# Minibinder design against arsenate reductase ArsC

The target is arsenate reductase ArsC from Nitrospirota.

Target sequence: MKKILFLCASNATRSQMAEGMARKALADRFEVYSAGIQPIAMHPLAVKIMNEIGIDISGQKSKSINDVPWKEMDMIVTLCGTSSKSLPTLPPTIERLHWPVPDPVTMTSHYGFKSSAEGKQIAFKEVRDMLQKRMEEFVQEHK

Starting binder: MEEVIKKYLERALEIVKKKKNYSEAQVDIMMQYALDALDEELSEEDKKYFEEVRKEMLKIANQ

Structure prediction before any mutation:
């Protein structure tokens, strides 16, 4: 069984959502991991909006890349520029992929929703849907 | 205050305890994530609780 790691800066939003999606879609083919460069506790809105599509990530934990066996991965997927730039040179046995997805926290501030819970949920749902579409493409590519 | 926010703050404290090297700016980001999930303004009692949690995080992070 192959091993895949989803990496973002904090392991608080995007990589947690990607882990949940991949565990549901790829459990028969991949051992799924997520991590961050500097972990921050998983954002409560990530849990909420993932529940809305029937995926319970509430048991997942934020963790540092240094606490996962990243050298044993078959694939590492970076979800932001910070994680892509922070990743050391990988052994040639590890495939490196980049799925650039906006930070839903920053996206909220950019569009003036920063003080509204409803506006923040919209940004999180948009990022979730971007990840879900990319995940569906990945699943088709790895049947 | 909702139980999901209280549980989030407990998990944030656990992360700070494990790594210990969090800046004040990073602690403020963690506190902001709790606020992002709120539908309304914090009561004065809840503001006091949030500040107590923030202070505890900073105390741990400076050890």
């Amino acid at each position: 069984m192959k091993k895949i790691l989803f990496l973002c800066a904090s392991n608080a939003t995007r990589s947690q959502m990607a882990e949940g999606m991949a565990r549901k879609a790829l459990a028969d083919r991949f051992e799924v991991y997520s991590a961050g460069i500097q972990p921050i506790a998983m954002h409560p809105l990530a849990v909420k909006i993932m529940n809305e599509i029937g995926i319970d990530i509430s048991g997942q934990k934020s963790k540092s890349i240094n606490d996962v066996p990243w050298k044993e991965m078959d694939m590492i997927v970076t979800l932001c520029g910070t994680s892509s730039k922070s990743l050391p040179t990988l052994p040639p046995t590890i495939e490196r992929l980049h799925w650039p997805v906006p930070d839903p926290v920053t996206m909220t501030s950019h569009y003036g929703f920063k003080s509204s819970a409803e506006g923040k949920q919209i940004a999180f749902k948009e990022v979730r849907d971007m990840l879900q579409k990319r995940m569906e493409e990945f699943v088709q590519e790895h049947k | 205050m909702e139980e999901v926010i209280k549980k989030y703050l407990e998990r944030a404290l656990e992360i700070v305890k494990k790594k210990k090297n969090y800046s004040e700016a990073q602690v403020d980001i963690m506190m902001q994530y709790a606020l992002d999930a709120l539908d309304e303004e914090l009561s004065e009692e809840d503001k006091k609780y949030f500040e107590e949690v923030r202070k505890e995080m900073l105390k741990i992070a400076n050890q």

All structures here are computer models, and every effect on binding is predicted from them rather than measured.

## Design 1

The starting binder, our first incumbent, receives Arg11→Pro and Ile15→Met in its first helix. Arg11 hydrogen-bonds to the backbone of target Ser58, while Ile15 rests against target Ile40 and Ala41.

The predicted effect is strongly negative, and no reliable bound arrangement emerges. Proline lacks a backbone NH and probably disrupts the helix, though methionine may contribute too.

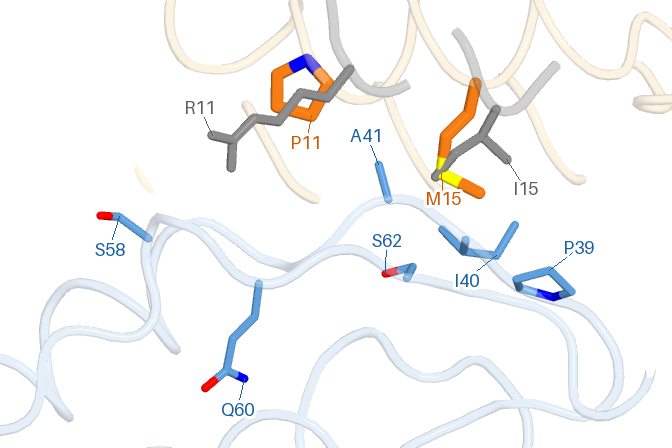
Arg11→Pro and Ile15→Met near target Ile40, Ala41 and Ser58, with old side chains gray, new ones orange and target residues blue. Throughout, dashed lines are the polar contacts of just the one model drawn; some don't hold up in repeat predictions, and the text doesn't count them.

## Design 2

Ile15→Met is now paired with Asp36→Asn. Asp36, in the binder's second helix, hydrogen-bonds to target His43 and forms a salt bridge with target Lys120.

This design is predicted to bind worse, and its placement is uncertain. Asparagine keeps aspartate's size but gives up the charge, which could explain part of the loss.

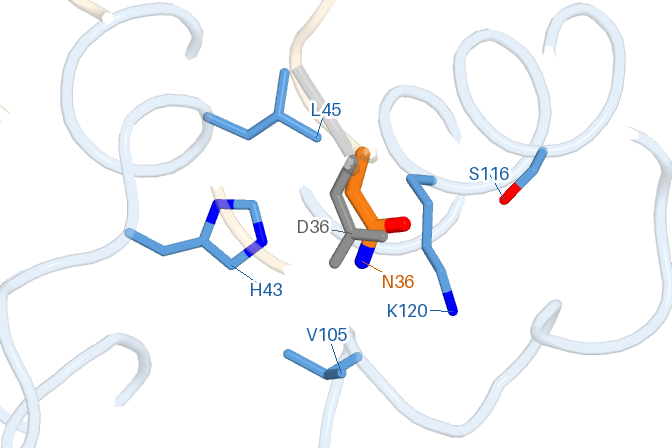
Asp36→Asn beside target His43 and Lys120.

## Design 3

The changes are Tyr22→Thr and Tyr33→Ser. From the loop between the binder's helices, Tyr22 touches target Gln38 and hydrogen-bonds to the backbone of Pro39. Tyr33, in the second helix, covers target Ile40, His43 and Val105.

Predicted binding is far worse, with no dependable model of the complex. Removing both rings at once may sacrifice too much contact surface.

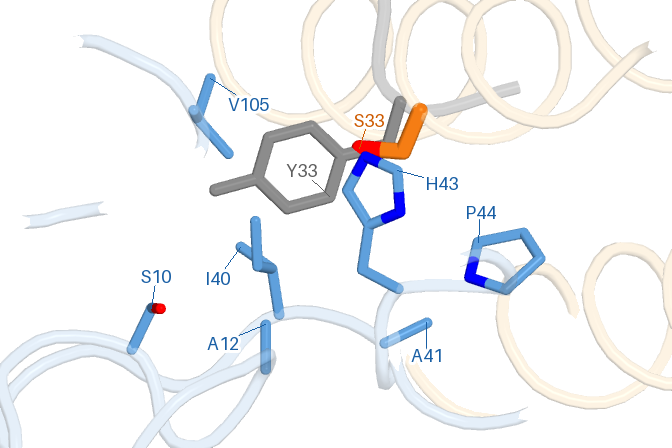
Tyr33→Ser near target Ile40, His43 and Val105.

## Design 4

Tyr22→Leu accompanies Tyr33→Ser, replacing the same rings that meet the target around Pro39 and His43.

Again the predicted effect is strongly negative and the binder's position unresolved. Leucine is hydrophobic but cannot supply tyrosine's hydroxyl. Since Designs 3 and 4 share Ser33, neither isolates the binder's position 22.

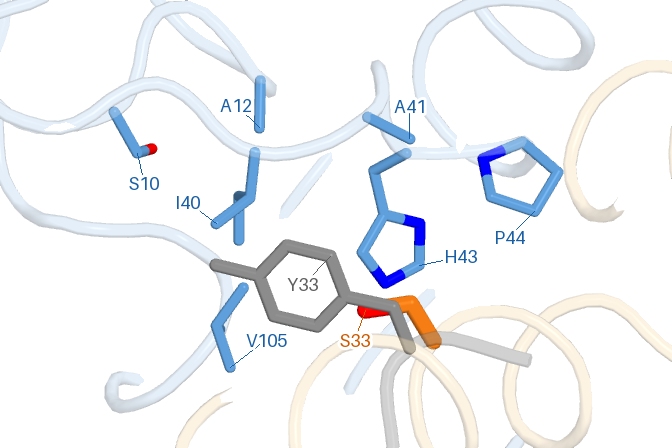
Tyr33→Ser among target Ile40, Ala41, His43 and Val105.

## Design 5

Tyr33→Arg replaces the ring over target Ile40, His43 and Val105. Asp39→Leu alters a binder loop residue that only grazes target Ala117.

The pair is predicted to bind much worse and yields no trustworthy complex. A long, charged arginine may suit that largely nonpolar patch poorly, while leucine removes a polar loop side chain.

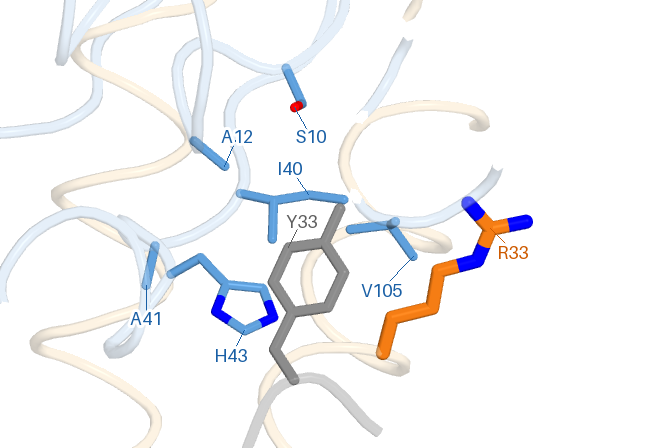
Tyr33→Arg, overlaid on the incumbent's pose, near target Ile40, His43 and Val105.

## Design 6

Tyr33→Asn and Asp36→Glu alter the binder's two residues against target His43, the latter also paired with target Lys120.

The predicted effect is negative, and the new contacts cannot be established. Glutamate keeps the charge, but its extra methylene may misplace the carboxylate.

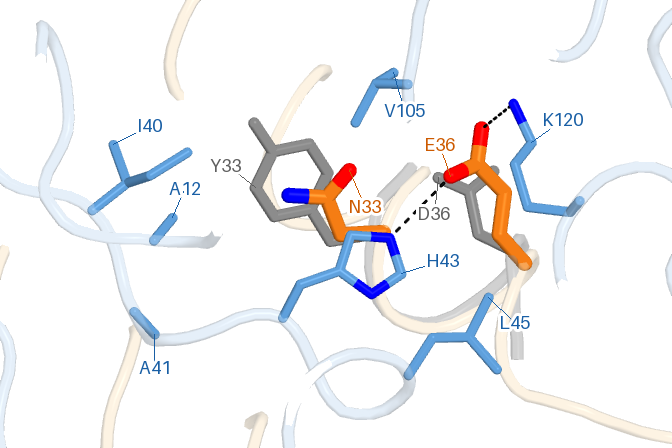
Tyr33→Asn and Asp36→Glu near target Ile40, His43 and Lys120.

## Design 7

Here Asp36→Glu, at the salt bridge to target Lys120, joins Ile15→Asn, at the contact with target Ile40 and Ala41.

This combination is predicted to bind far worse, without a convincing pose. It shares Glu36 with Design 6 but loses more, suggesting that asparagine costs more in place of the binder's Ile15 than of its Tyr33.

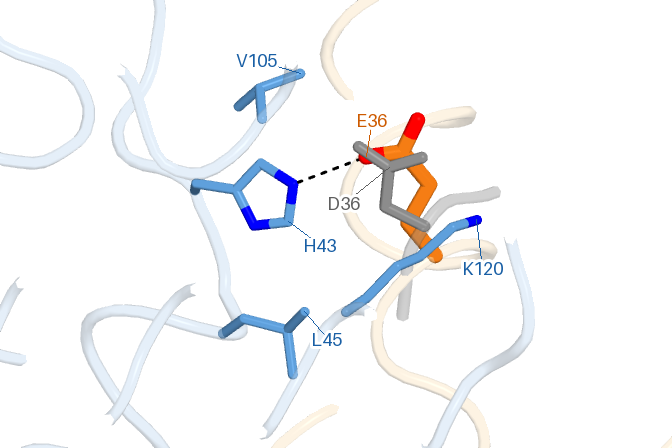
Asp36→Glu beside target His43, Leu45 and Lys120.

## Design 8

Tyr8→Glu changes a first-helix residue lying against target Ala41, Met42 and Pro44. Tyr33→His changes the ring over target Ile40, His43 and Val105.

A large negative effect is predicted, and the binder finds no clear placement. Glutamate may be costly to bury against nonpolar residues, though its effect cannot be separated from histidine's.

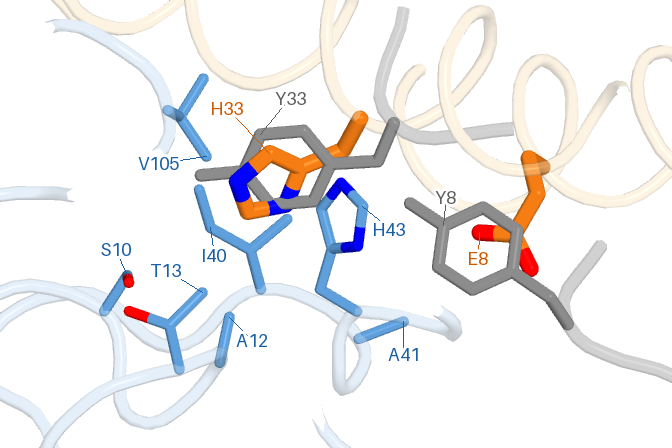
Tyr8→Glu and Tyr33→His near target Ile40, Ala41, His43 and Val105.

## Design 9

Asn21→Tyr enlarges a loop residue that just brushes target Gln38. Met30→Thr shortens a second-helix side chain resting on target Ile40.

The design is predicted to bind worse, with its interface in doubt. Threonine may fall short of that isoleucine, and its branching is less suited to a helix.

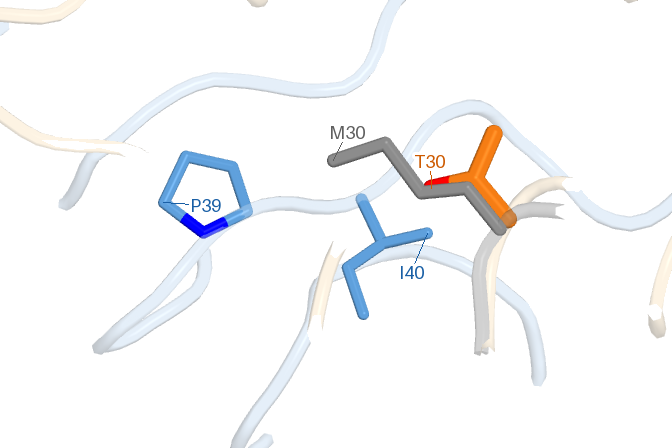
Met30→Thr near target Pro39 and Ile40.

## Design 10

Gln26→Lys and Ala37→Asn both fall in the second helix. Gln26 has only slight contact with target Gln38, whereas Ala37 sits against target Pro44 and Leu45.

The predicted effect is strongly negative, leaving no reliable pose. A plausible cause is that asparagine is too large for the space alanine occupies.

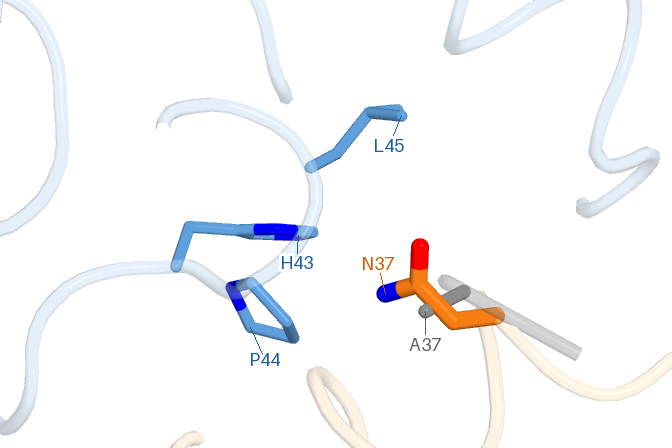
Ala37→Asn beside target Pro44 and Leu45.

## Design 11

Tyr8→Trp enlarges the ring against target Ala41, Met42 and Pro44. Ile29→Met replaces a second-helix residue that hardly reaches target Ile40.

Binding is predicted to be much worse, and the complex is poorly defined. Tryptophan's bulk may keep the first helix from settling. The starting binder remains the incumbent.

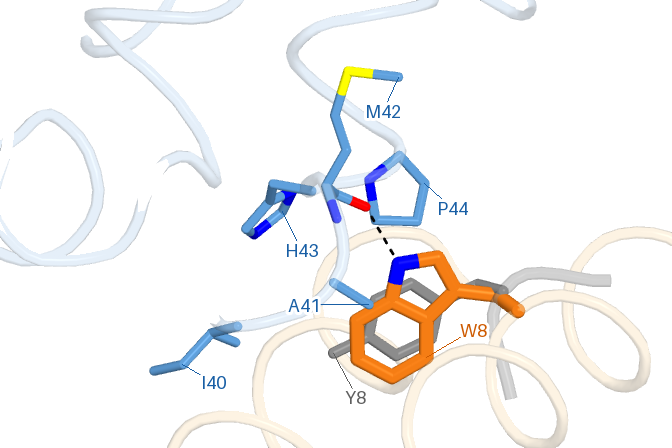
Tyr8→Trp near target Ala41, Met42 and Pro44.

## Design 12

Ile5→Val trims a first-helix residue with no lasting target contact. Tyr8→Ser removes the ring from target Ala41, Met42 and Pro44.

The predicted effect is positive, and both changes enter the incumbent. Ser8 retains contact with target Pro44 as the binder shifts. Its Glu14 gains a salt bridge with target Lys61, Arg11 reaches target Met42, and Tyr22 reaches target Ile40. Binder Lys19 and Tyr22 lose their contacts with target Gln38.

A small residue at position 8 may let the helix seat better, consistent with the glutamate and tryptophan results, although Val5 could also contribute.

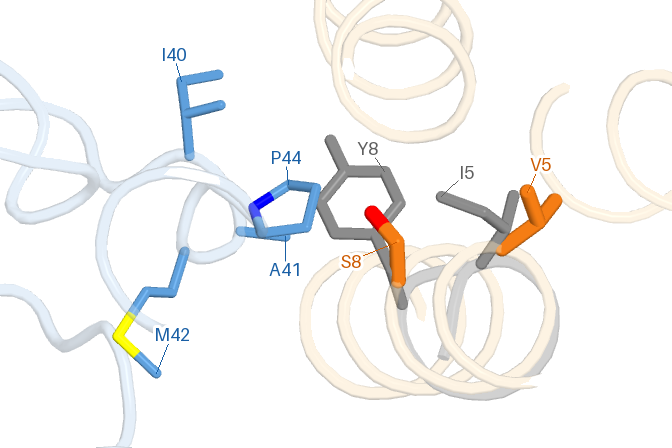
Ile5→Val and Tyr8→Ser, with target Ala41, Met42 and Pro44.

## Design 13

The new incumbent receives Arg11→Gln and Tyr33→Asn. Arg11 touches target Met42 and hydrogen-bonds to the backbone of Ser58, while Tyr33 still covers target Ile40, His43 and Val105.

This design is predicted to bind better and becomes the incumbent. Gln11 lies against target Ala41 and Lys61, hydrogen-bonding to the Met42 backbone and to both backbone and side chain of Ser62. Asn33 keeps only the contact with target His43. The binder shifts again, bringing Glu2 into a salt bridge with target Lys48 and Val4 against target Pro44 and Val47. Its Tyr22 and Gln26 leave target Ile40.

Glutamine's amide both donates and accepts hydrogen bonds, which probably suits this site. Evidently the ring at binder position 33 is dispensable in this setting, so the earlier losses may reflect the accompanying changes, the particular replacements or the earlier pose.

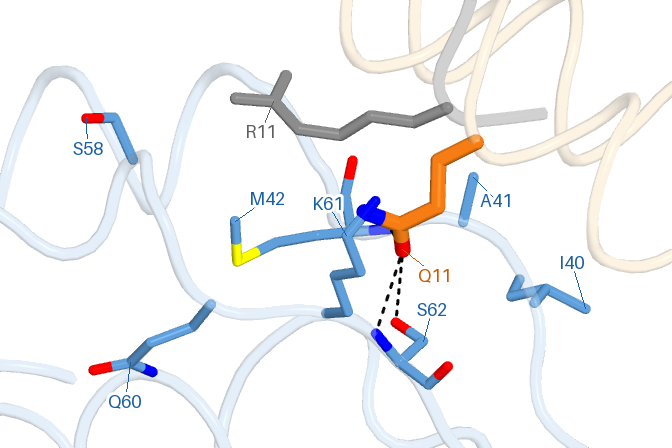
Arg11→Gln among target Ala41, Met42, Lys61 and Ser62.

## Design 14

Val4→Leu lengthens the side chain against target Pro44, Val47 and Lys48. Met30→Tyr puts a ring where methionine meets target Ile40 and Ala41.

The predicted effect is strongly negative, and no credible pose remains. Both replacements add bulk, so either may crowd an already fitted surface.

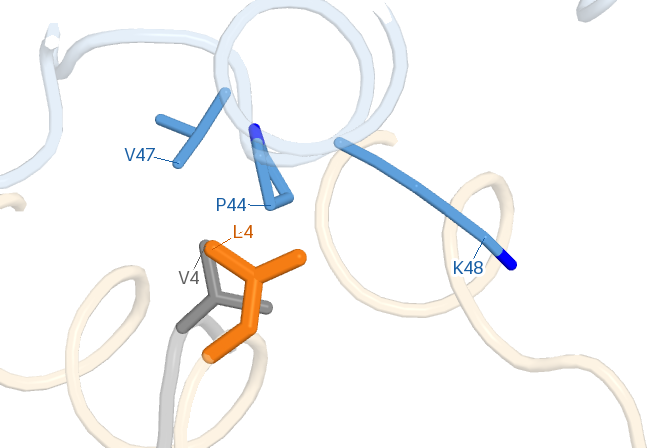
Val4→Leu beside target Pro44, Val47 and Lys48.

## Design 15

Glu14→Gln neutralizes the partner of target Lys61. Asp36→Glu lengthens the residue engaging target His43 and Lys120.

The result is predicted to bind worse. Gln14 makes no steady contact. Glu36 still touches target Lys120 but loses the salt bridge and its hold on target His43. Keeping the charge seems insufficient when the reach changes.

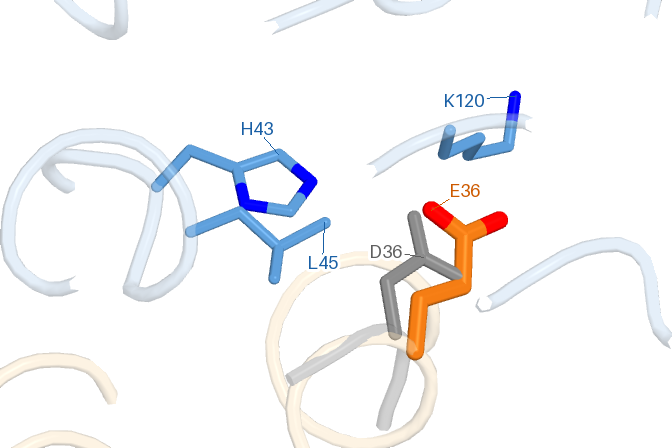
Asp36→Glu near target His43 and Lys120.

## Design 16

The changes are Ala37→Gly and Asp39→Ser. Ala37 rests on target Pro44 and Leu45, and its backbone hydrogen-bonds to target Lys48, which Asp39 only skims.

Together they have a positive predicted effect and are carried forward. Gly37 gives up the packing but keeps the backbone bond, and Ser39 adds a hydrogen bond to target Lys48. Glycine may give the helix end freedom to position serine's hydroxyl, though neither change is tested alone.

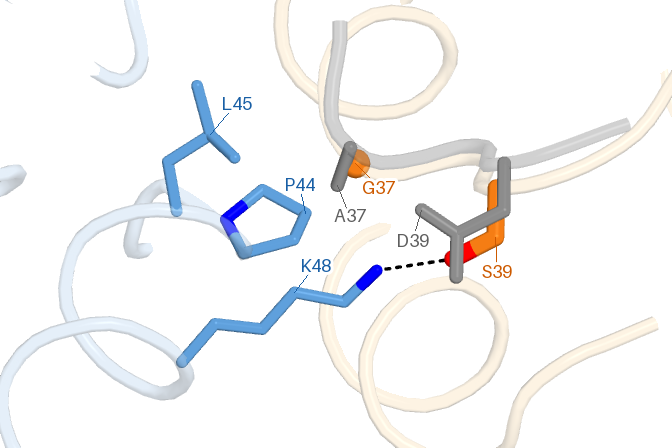
Ala37→Gly and Asp39→Ser near target Pro44, Leu45 and Lys48.

## Design 17

Tyr22→His replaces the ring that lies on target Gln38 and Pro39 and hydrogen-bonds to the latter's backbone. Asn33→Val alters the neighbor of target His43.

This design is predicted to bind far worse. His22 has no stable target contact, while Val33 still touches target His43 and binder Gln11 gains a hydrogen bond to the backbone of target Gln60. Losing tyrosine's reach and hydroxyl is the likelier cause, in keeping with the threonine and leucine designs.

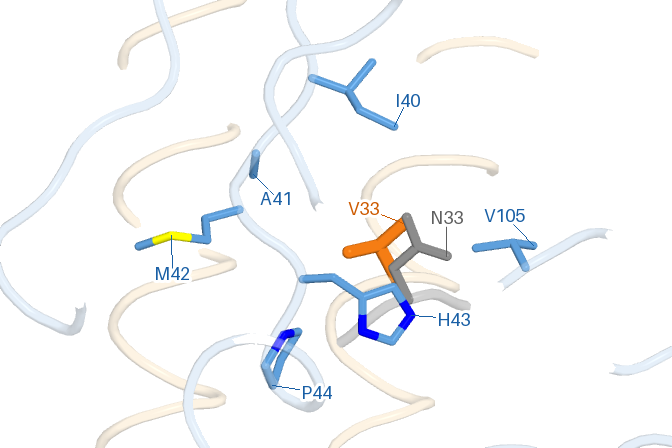
Asn33→Val near target Ile40, His43 and Val105.

## Design 18

Glu14→Gln removes the charge facing target Lys61. Ala34→Gly trims a second-helix residue in marginal contact with target Pro44.

The predicted effect is about neutral, so the incumbent stays. Gln14 loses the salt bridge, Gly34 remains peripheral, and binder Val5 gains contact with target Pro44. The bridge may matter little, or the new packing may offset its loss. Either way, suspicion in Design 15 falls mainly on Glu36.

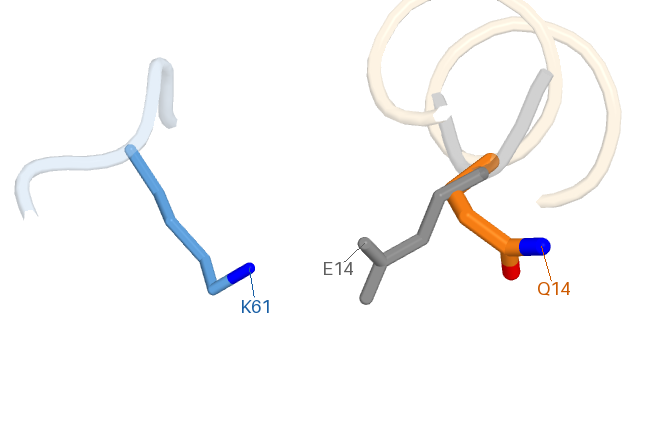
Glu14→Gln beside target Lys61.

## What the predictions favor

The best binder is Design 16, carrying Ile5→Val, Tyr8→Ser, Arg11→Gln, Tyr33→Asn, Ala37→Gly and Asp39→Ser. It is predicted to bind far better than the start, with a confidently modelled interface.

Final binder: MEEVVKKSLEQALEIVKKKKNYSEAQVDIMMQNALDGLSEELSEEDKKYFEEVRKEMLKIANQ

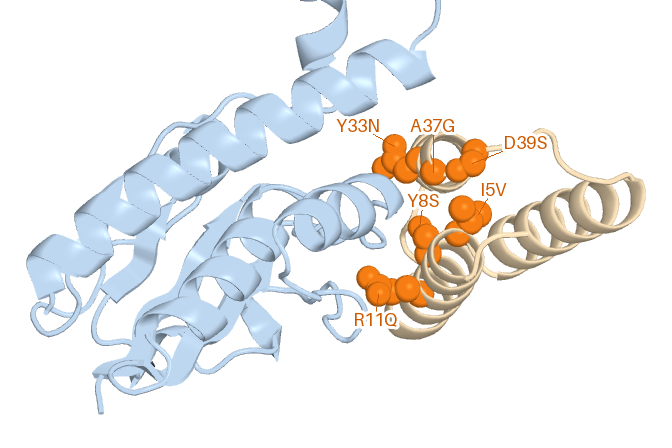
The final complex, with the target pale blue, the binder pale orange and side chains that differ from the start as orange spheres.

The interface centers on the target's stretch from Gln38 to Lys48. Because the changes come in pairs, each position's preference is an inference.

On the binder's first helix, the predictions favor compact Val4 and Ser8 by target Pro44, and an amide at position 11 for the target's Met42 backbone and Ser62. Hydrophobic Ile15 and, from the second helix, Met30 cover target Ile40. In the connecting loop, Tyr22 supplies a ring and a hydrogen bond for target Pro39.

Further along, Asn33 suffices against target His43, while short, acidic Asp36 engages both that histidine and target Lys120. Tiny Gly37 and polar Ser39 join Glu2 in holding target Lys48. Binder Lys18 pairs with target Asp67, an untested contact, and Glu14's bridge to target Lys61 appears negotiable.

The predictions disfavor proline in the binder's first helix, added bulk at positions 4, 8 and 37, and replacement of Ile15, Tyr22, Met30 or Asp36, even with a chemically similar side chain.